Biochemist: The target is a bacterial PF04002 family protein: MFMVLYLDNQHRLLESETLFAGSVNHVQVHSREVVKSALRFNAAAVVLAHNHPSGDPEPSQCDRNITGRLKEALELVDVKTLDHLVVGRDGIVSFAERGWL

The starting nanobody, numbered sequentially along its chain, is: QVQLVESGGGLVQAGGSLRLSCAASGFTSRNSLTAWFRRAPGKEREFVAHILSAEGSTEYTDSVKGRFTISRDHAKNTVSLQMNSLRPEDTAVYYCAKVMYRDDRTYQYWGQGTRVTVSA

Structural biologist: All the structures and binding outcomes here are a model's predictions, not measurements.

Biochemist: Trial 1 is E55->S, in the nanobody's CDR2. What does the glutamate touch, and how does serine compare?

Structural biologist: E55 rests against target S16. The substitution is a large predicted loss, so the starting design remains the running best. The model cannot place the variant reliably, which leaves no new contacts to explain the result.

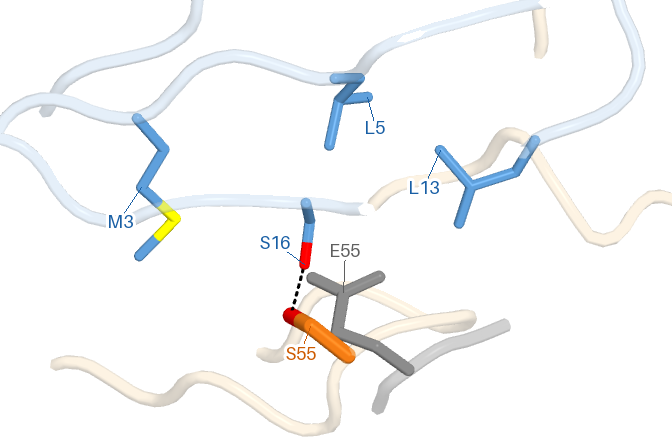
E55->S beside target M3, L5, L13 and S16, with the old side chain gray, the new one orange and target residues blue. Only one of the repeated predictions is pictured each time, with dashes for its possible hydrogen bonds; the text counts only contacts that most of the models share.

Biochemist: What about trial 2, E59->R, also in CDR2?

Structural biologist: E59 only grazes target M1 and N51. With arginine, predicted affinity is far lower, and no dependable binding arrangement emerges. Either the reversed charge or the longer side chain could be responsible.

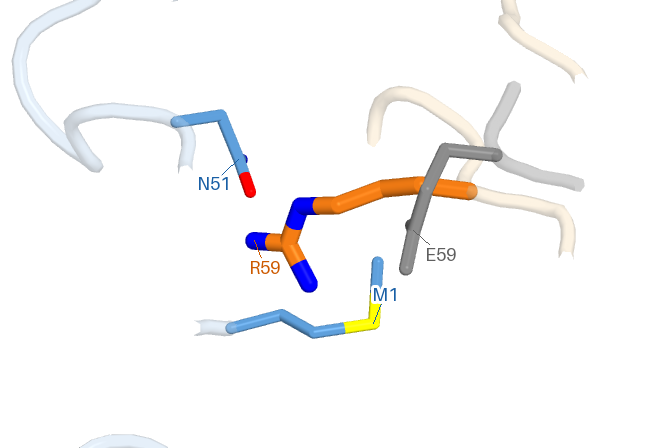
E59->R with target M1 and N51.

Biochemist: Trial 3 moves to CDR3 with T106->F. How does it fare?

Structural biologist: T106 lies against target D83 and hydrogen-bonds to it. The variant is much less likely to bind, by the model, and its position on the target is uncertain. Phenylalanine has no hydroxyl for that bond, and its ring may be too big for the space.

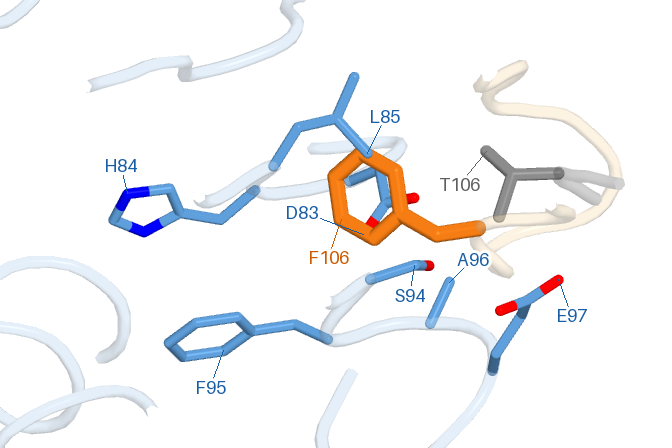
T106->F laid onto the earlier design's pose, with target D83, L85, S94, A96 and E97 among the residues shown.

Biochemist: Trial 4 is E55->R. What happens to the position beside target S16?

Structural biologist: This variant is predicted to bind far worse and has no trustworthy modelled complex. A long, positive side chain may be a poor fit there, though there are no contacts to confirm it.

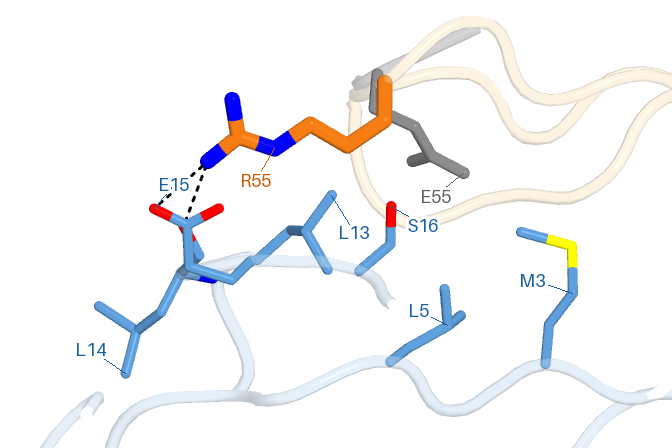
E55->R near target M3, L5 and L13 through S16.

Biochemist: And trial 5, N31->I in CDR1?

Structural biologist: N31 sits against target L7. Isoleucine gives a predicted gain and is carried forward in the running best. It keeps target L7 and adds H11, plausibly because a branched hydrocarbon suits a leucine neighbor better than a polar amide does. Other shifts may contribute: binder Y101 gains a hydrogen bond to target D83, while the backbone of binder Q108 loses one to target E97.

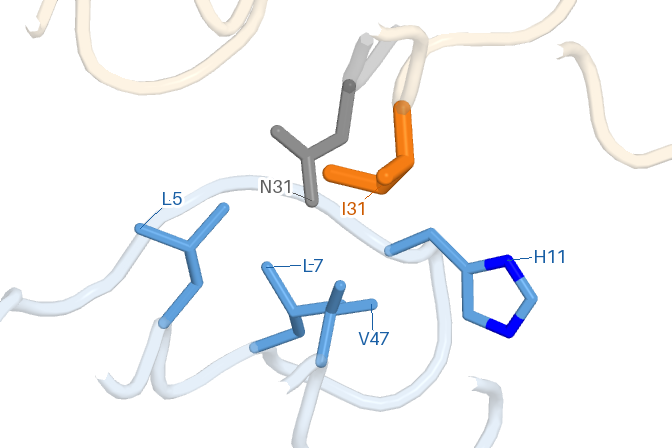
N31->I among target L5, L7, H11 and V47.

Biochemist: Trial 6 changes its neighbor, R30->D. What is the arginine doing?

Structural biologist: It hydrogen-bonds to the backbone of target Q10 and lies along H11 and R12, close to the latter's positive charge. Predicted affinity is lower with aspartate, which makes no lasting target contact. Although it removes the pairing of like charges, it probably lacks the reach, and it cannot donate that hydrogen bond.

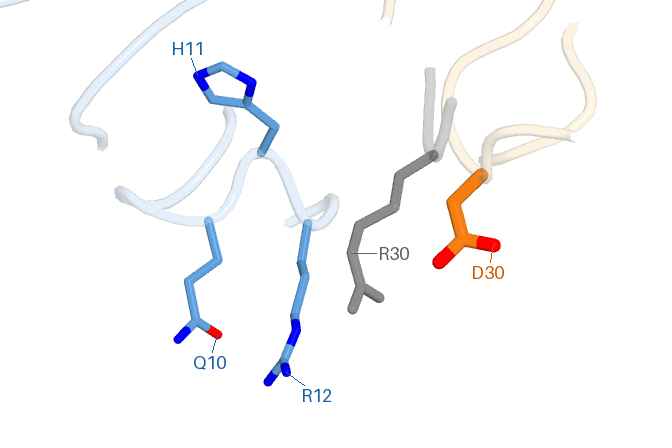
R30->D with target Q10, H11 and R12.

Biochemist: What does A97->Y, at the base of CDR3, do in trial 7?

Structural biologist: A97 makes only glancing contact with target I92. Tyrosine brings a large predicted loss, and the model finds no convincing way to seat the nanobody. Light contact need not mean spare room, and the ring may crowd its surroundings.

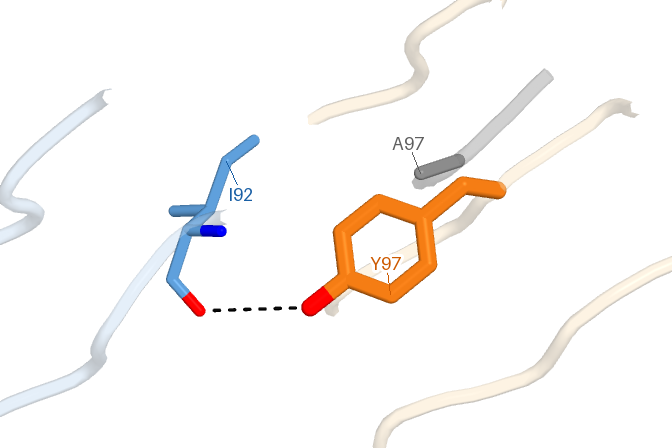
A97->Y beside target I92.

Biochemist: Trial 8 is E55->S again, now on the design carrying I31. How does it compare?

Structural biologist: In this design, E55 touches target L5, L13 and S16 and hydrogen-bonds to S16. The serine variant is predicted to bind better and becomes the running best. S55 only brushes those residues. Meanwhile binder I31 reaches target V47, and binder Y101 trades target D83 for H11 and L82.

Taking a charge away from two leucines may help, but the same substitution is a large predicted loss in trial 1. Its effect thus depends on binder position 31, for reasons the contacts leave unclear.

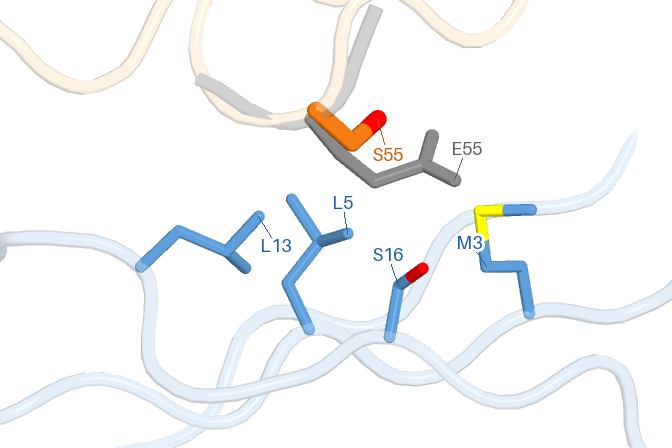
E55->S with target M3, L5, L13 and S16.

Biochemist: Trial 9 is E59->L. What comes of a hydrophobic residue there?

Structural biologist: E59 now leans on target M1. Leucine makes the nanobody much less likely to bind, by the model. It contacts target N51 instead, and binder A54 settles against target L13. Since arginine also fares badly, the glutamate's negative charge may matter, though no salt bridge is seen.

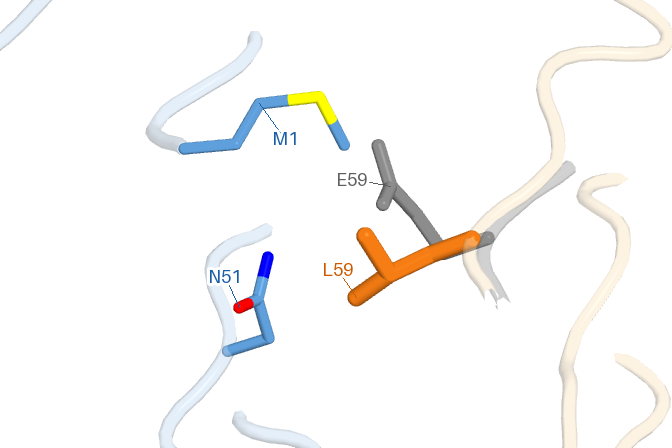
L59 replacing E59, near target M1 and N51.

Biochemist: How about A54->W, in CDR2, for trial 10?

Structural biologist: A54 is just within reach of target L5 and L13. Predicted affinity is far lower with tryptophan, and the complex is too uncertain to interpret. Leucines are reasonable partners for an aromatic ring, so size is the likelier problem.

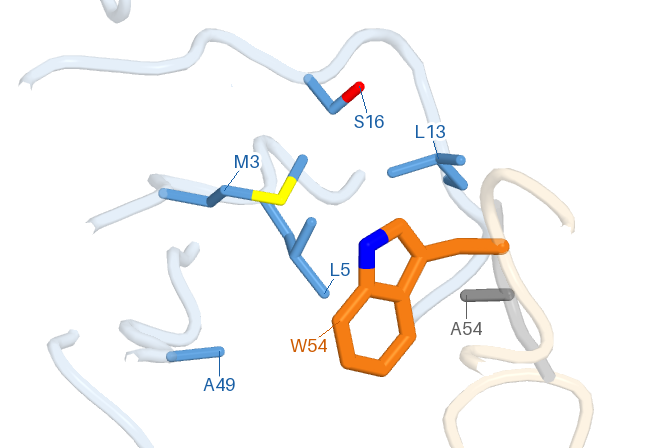
A54->W among target M3, L5, L13, S16 and A49.

Biochemist: Trial 11 stays in CDR2 with S57->F. What is the result?

Structural biologist: S57 contacts target M3. The variant is predicted to bind worse. Phenylalanine keeps target M3 and adds M1, while binder T106 loses its contact with target S94. The ring may nudge the nanobody enough to cost more elsewhere than it earns locally.

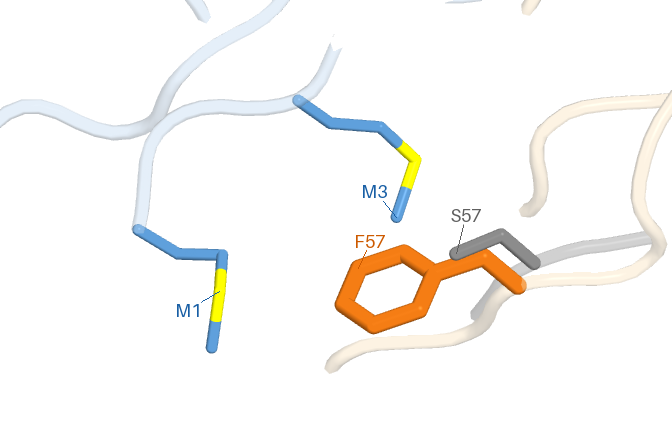
S57->F with target M1 and M3.

Biochemist: Trial 12 makes Y101->V in CDR3. What changes?

Structural biologist: Y101 lies against target H11 and L82. Valine is a predicted loss. It keeps target H11 but appears too short to reach L82. The changes also spread: binder I31 exchanges target H11 and V47 for L13, and binder L33 loses target L85. Added contacts in CDR2 apparently do not compensate.

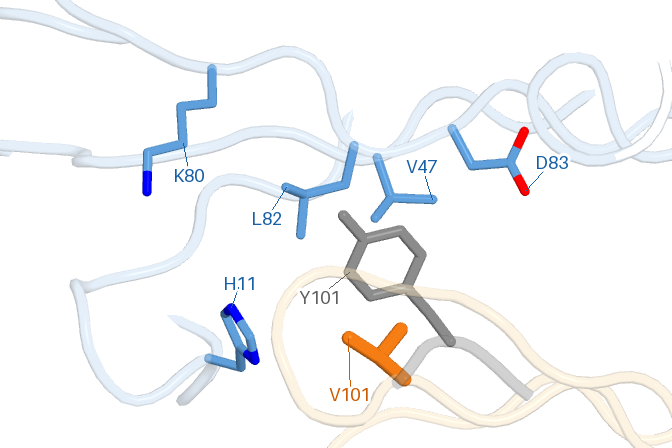
Y101->V near target H11, V47, K80, L82 and D83.

Biochemist: And E59->W in trial 13?

Structural biologist: The glutamate's partner is still target M1. With tryptophan, the design is predicted to bind far worse, even though the ring touches target M1, N51 and P53. The contacts alone do not explain that. Arginine, leucine and tryptophan all remove the negative charge, which strengthens the suspicion that it matters.

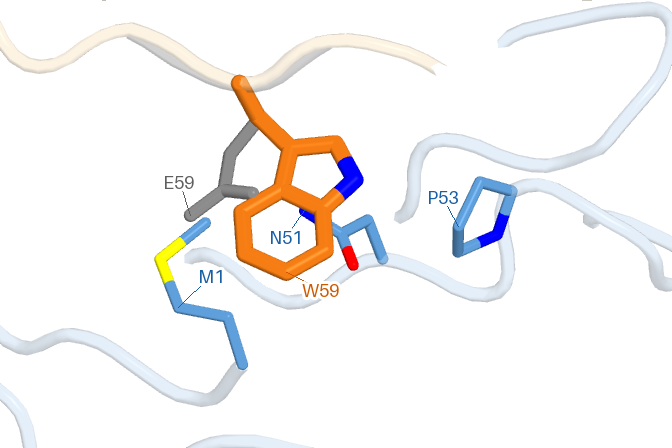
E59->W beside target M1, N51 and P53.

Biochemist: Trial 14 is A54->K. How does lysine do where alanine skims target L5 and L13?

Structural biologist: It is a large predicted loss, with no reliable placement on the target. A charge beside leucines may be unfavorable, but taken with the tryptophan result, the simpler inference is that this position needs to stay small.

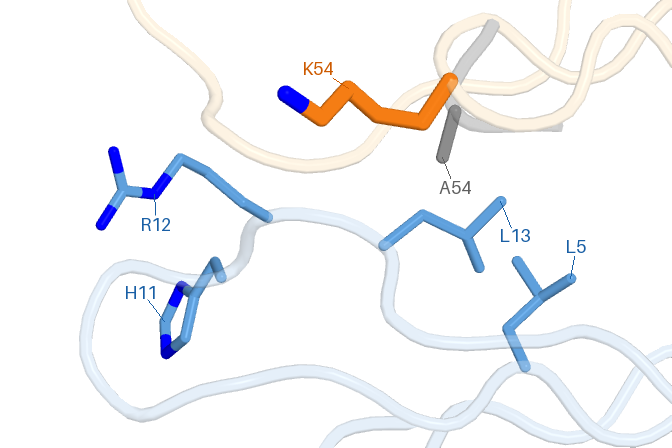
A54->K laid onto the earlier design's pose, with target L5, H11, R12 and L13.

Biochemist: What happens in trial 15, with Q108->Y in CDR3?

Structural biologist: Q108 hydrogen-bonds to the backbone of target I92. By the model, the tyrosine variant is far less likely to bind, and its arrangement is unresolved. A bond to the backbone demands a particular distance and angle, which a large, rigid ring probably cannot reproduce.

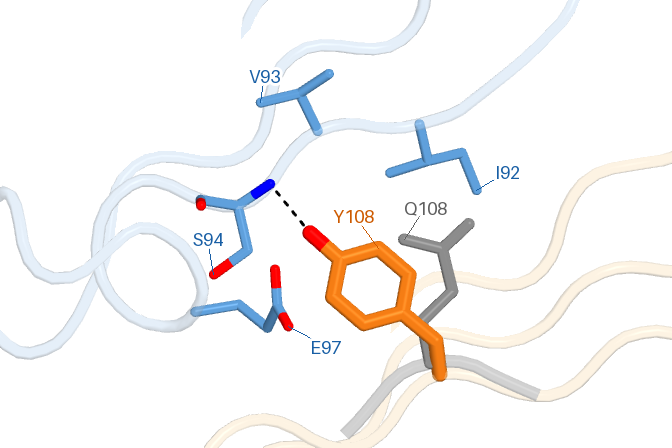
Q108->Y near target I92, V93, S94 and E97.

Biochemist: Trial 16 is Q108->H, replacing the same partner of target I92. How does histidine compare?

Structural biologist: Predicted affinity is lower than for the running best. Histidine hydrogen-bonds to target E97 instead of the I92 backbone. Binder L33 gains contact with target I92, while binder V99 loses target L85. The new bond seems an incomplete replacement for glutamine's.

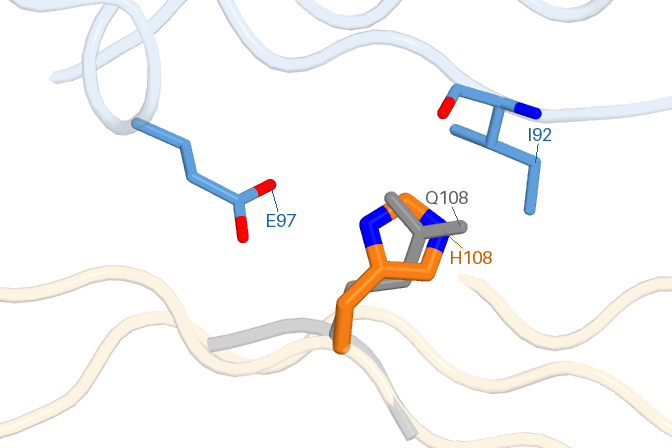
Q108->H with target I92 and E97.

Biochemist: What about D104->S, in CDR3, for trial 17?

Structural biologist: D104 forms a salt bridge with target K80. Predicted affinity is essentially unchanged, and the running best keeps aspartate. Serine hardly reaches the lysine, so the bridge seems to add little, as is common when water competes for both charges.

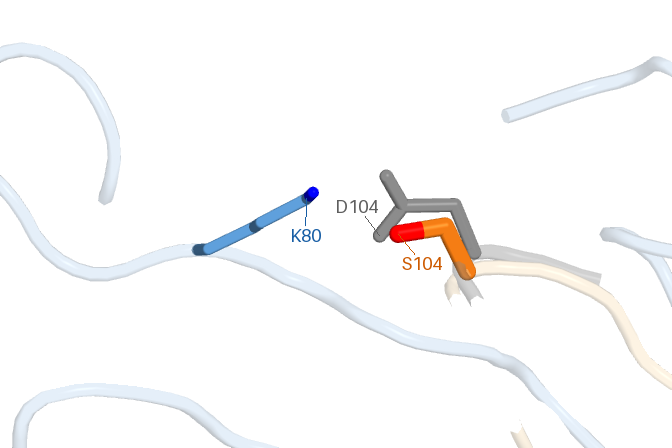
D104->S beside target K80.

Biochemist: Trial 18 is T106->P. What does proline do there?

Structural biologist: T106 hydrogen-bonds to target D83 and touches S94. Proline is a predicted gain and joins the running best. It rests on A96 and E97 in a target helix. Binder Y101 now hydrogen-bonds to target D83, and binder D104 to target H11, although binder I31 and Y101 both lose H11, and I31 also loses target V47.

Proline is compact, unlike the phenylalanine of trial 3, and it restricts the backbone. It may favor a CDR3 shape in which the tyrosine takes over threonine's hydrogen bond.

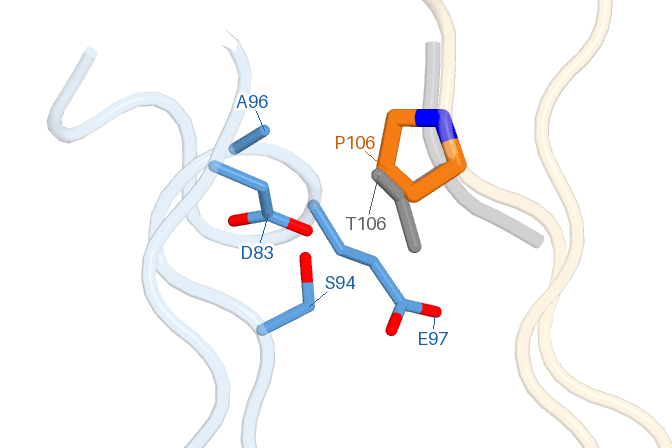
T106->P among target D83, S94, A96 and E97.

Biochemist: Which design is best overall?

Structural biologist: The one carrying N31->I/E55->S/T106->P, which is predicted to bind far better than the start and has a confidently modelled interface. Its sequence is: QVQLVESGGGLVQAGGSLRLSCAASGFTSRISLTAWFRRAPGKEREFVAHILSASGSTEYTDSVKGRFTISRDHAKNTVSLQMNSLRPEDTAVYYCAKVMYRDDRPYQYWGQGTRVTVSA

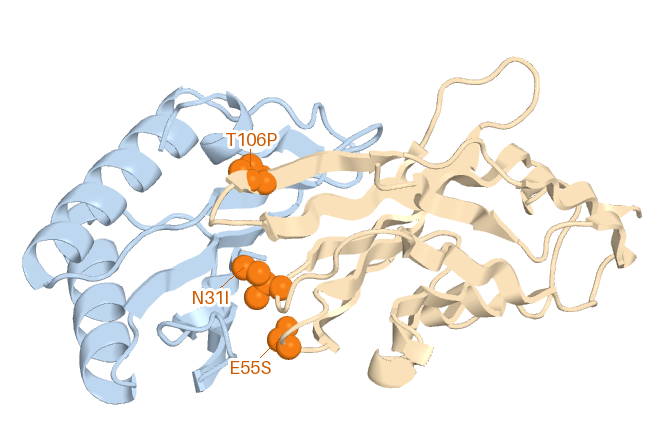
The whole final complex, with the target pale blue, the binder pale orange and the side chains that differ from the start as orange spheres.

Biochemist: So what does this target want from a binder?

Structural biologist: The predictions favor hydrophobic cover for its strands. Binder L33 and V99 meet target L85 and I92, binder I31 meets target L7, and binder L52 meets target A49. The framework takes part too: binder F37, F47 and W110 lie against the target loop from R89 to G91, while binder R45 and the backbone of F47 hydrogen-bond to that loop's backbone. Of these binder positions only 31 is varied, so the roles of the others rest on modelled contacts alone.

Around that surface, the predictions favor side chains with the reach for specific hydrogen bonds: binder R30 to the backbone of target Q10, binder Q108 to the backbone of target I92, and binder Y101 to target D83. They also prefer glutamate at binder position 59, proline at 106, and small residues at 54 and 57. Serine at 55 is favored only once I31 is present, and the salt bridge from binder D104 looks dispensable, at least alongside T106.

They argue against bulky replacements at binder positions 54, 57, 97, 106 and 108, against arginine at 55 or 59, and against shortening R30 or Y101. On this target, a larger side chain can touch more residues and still lower predicted affinity.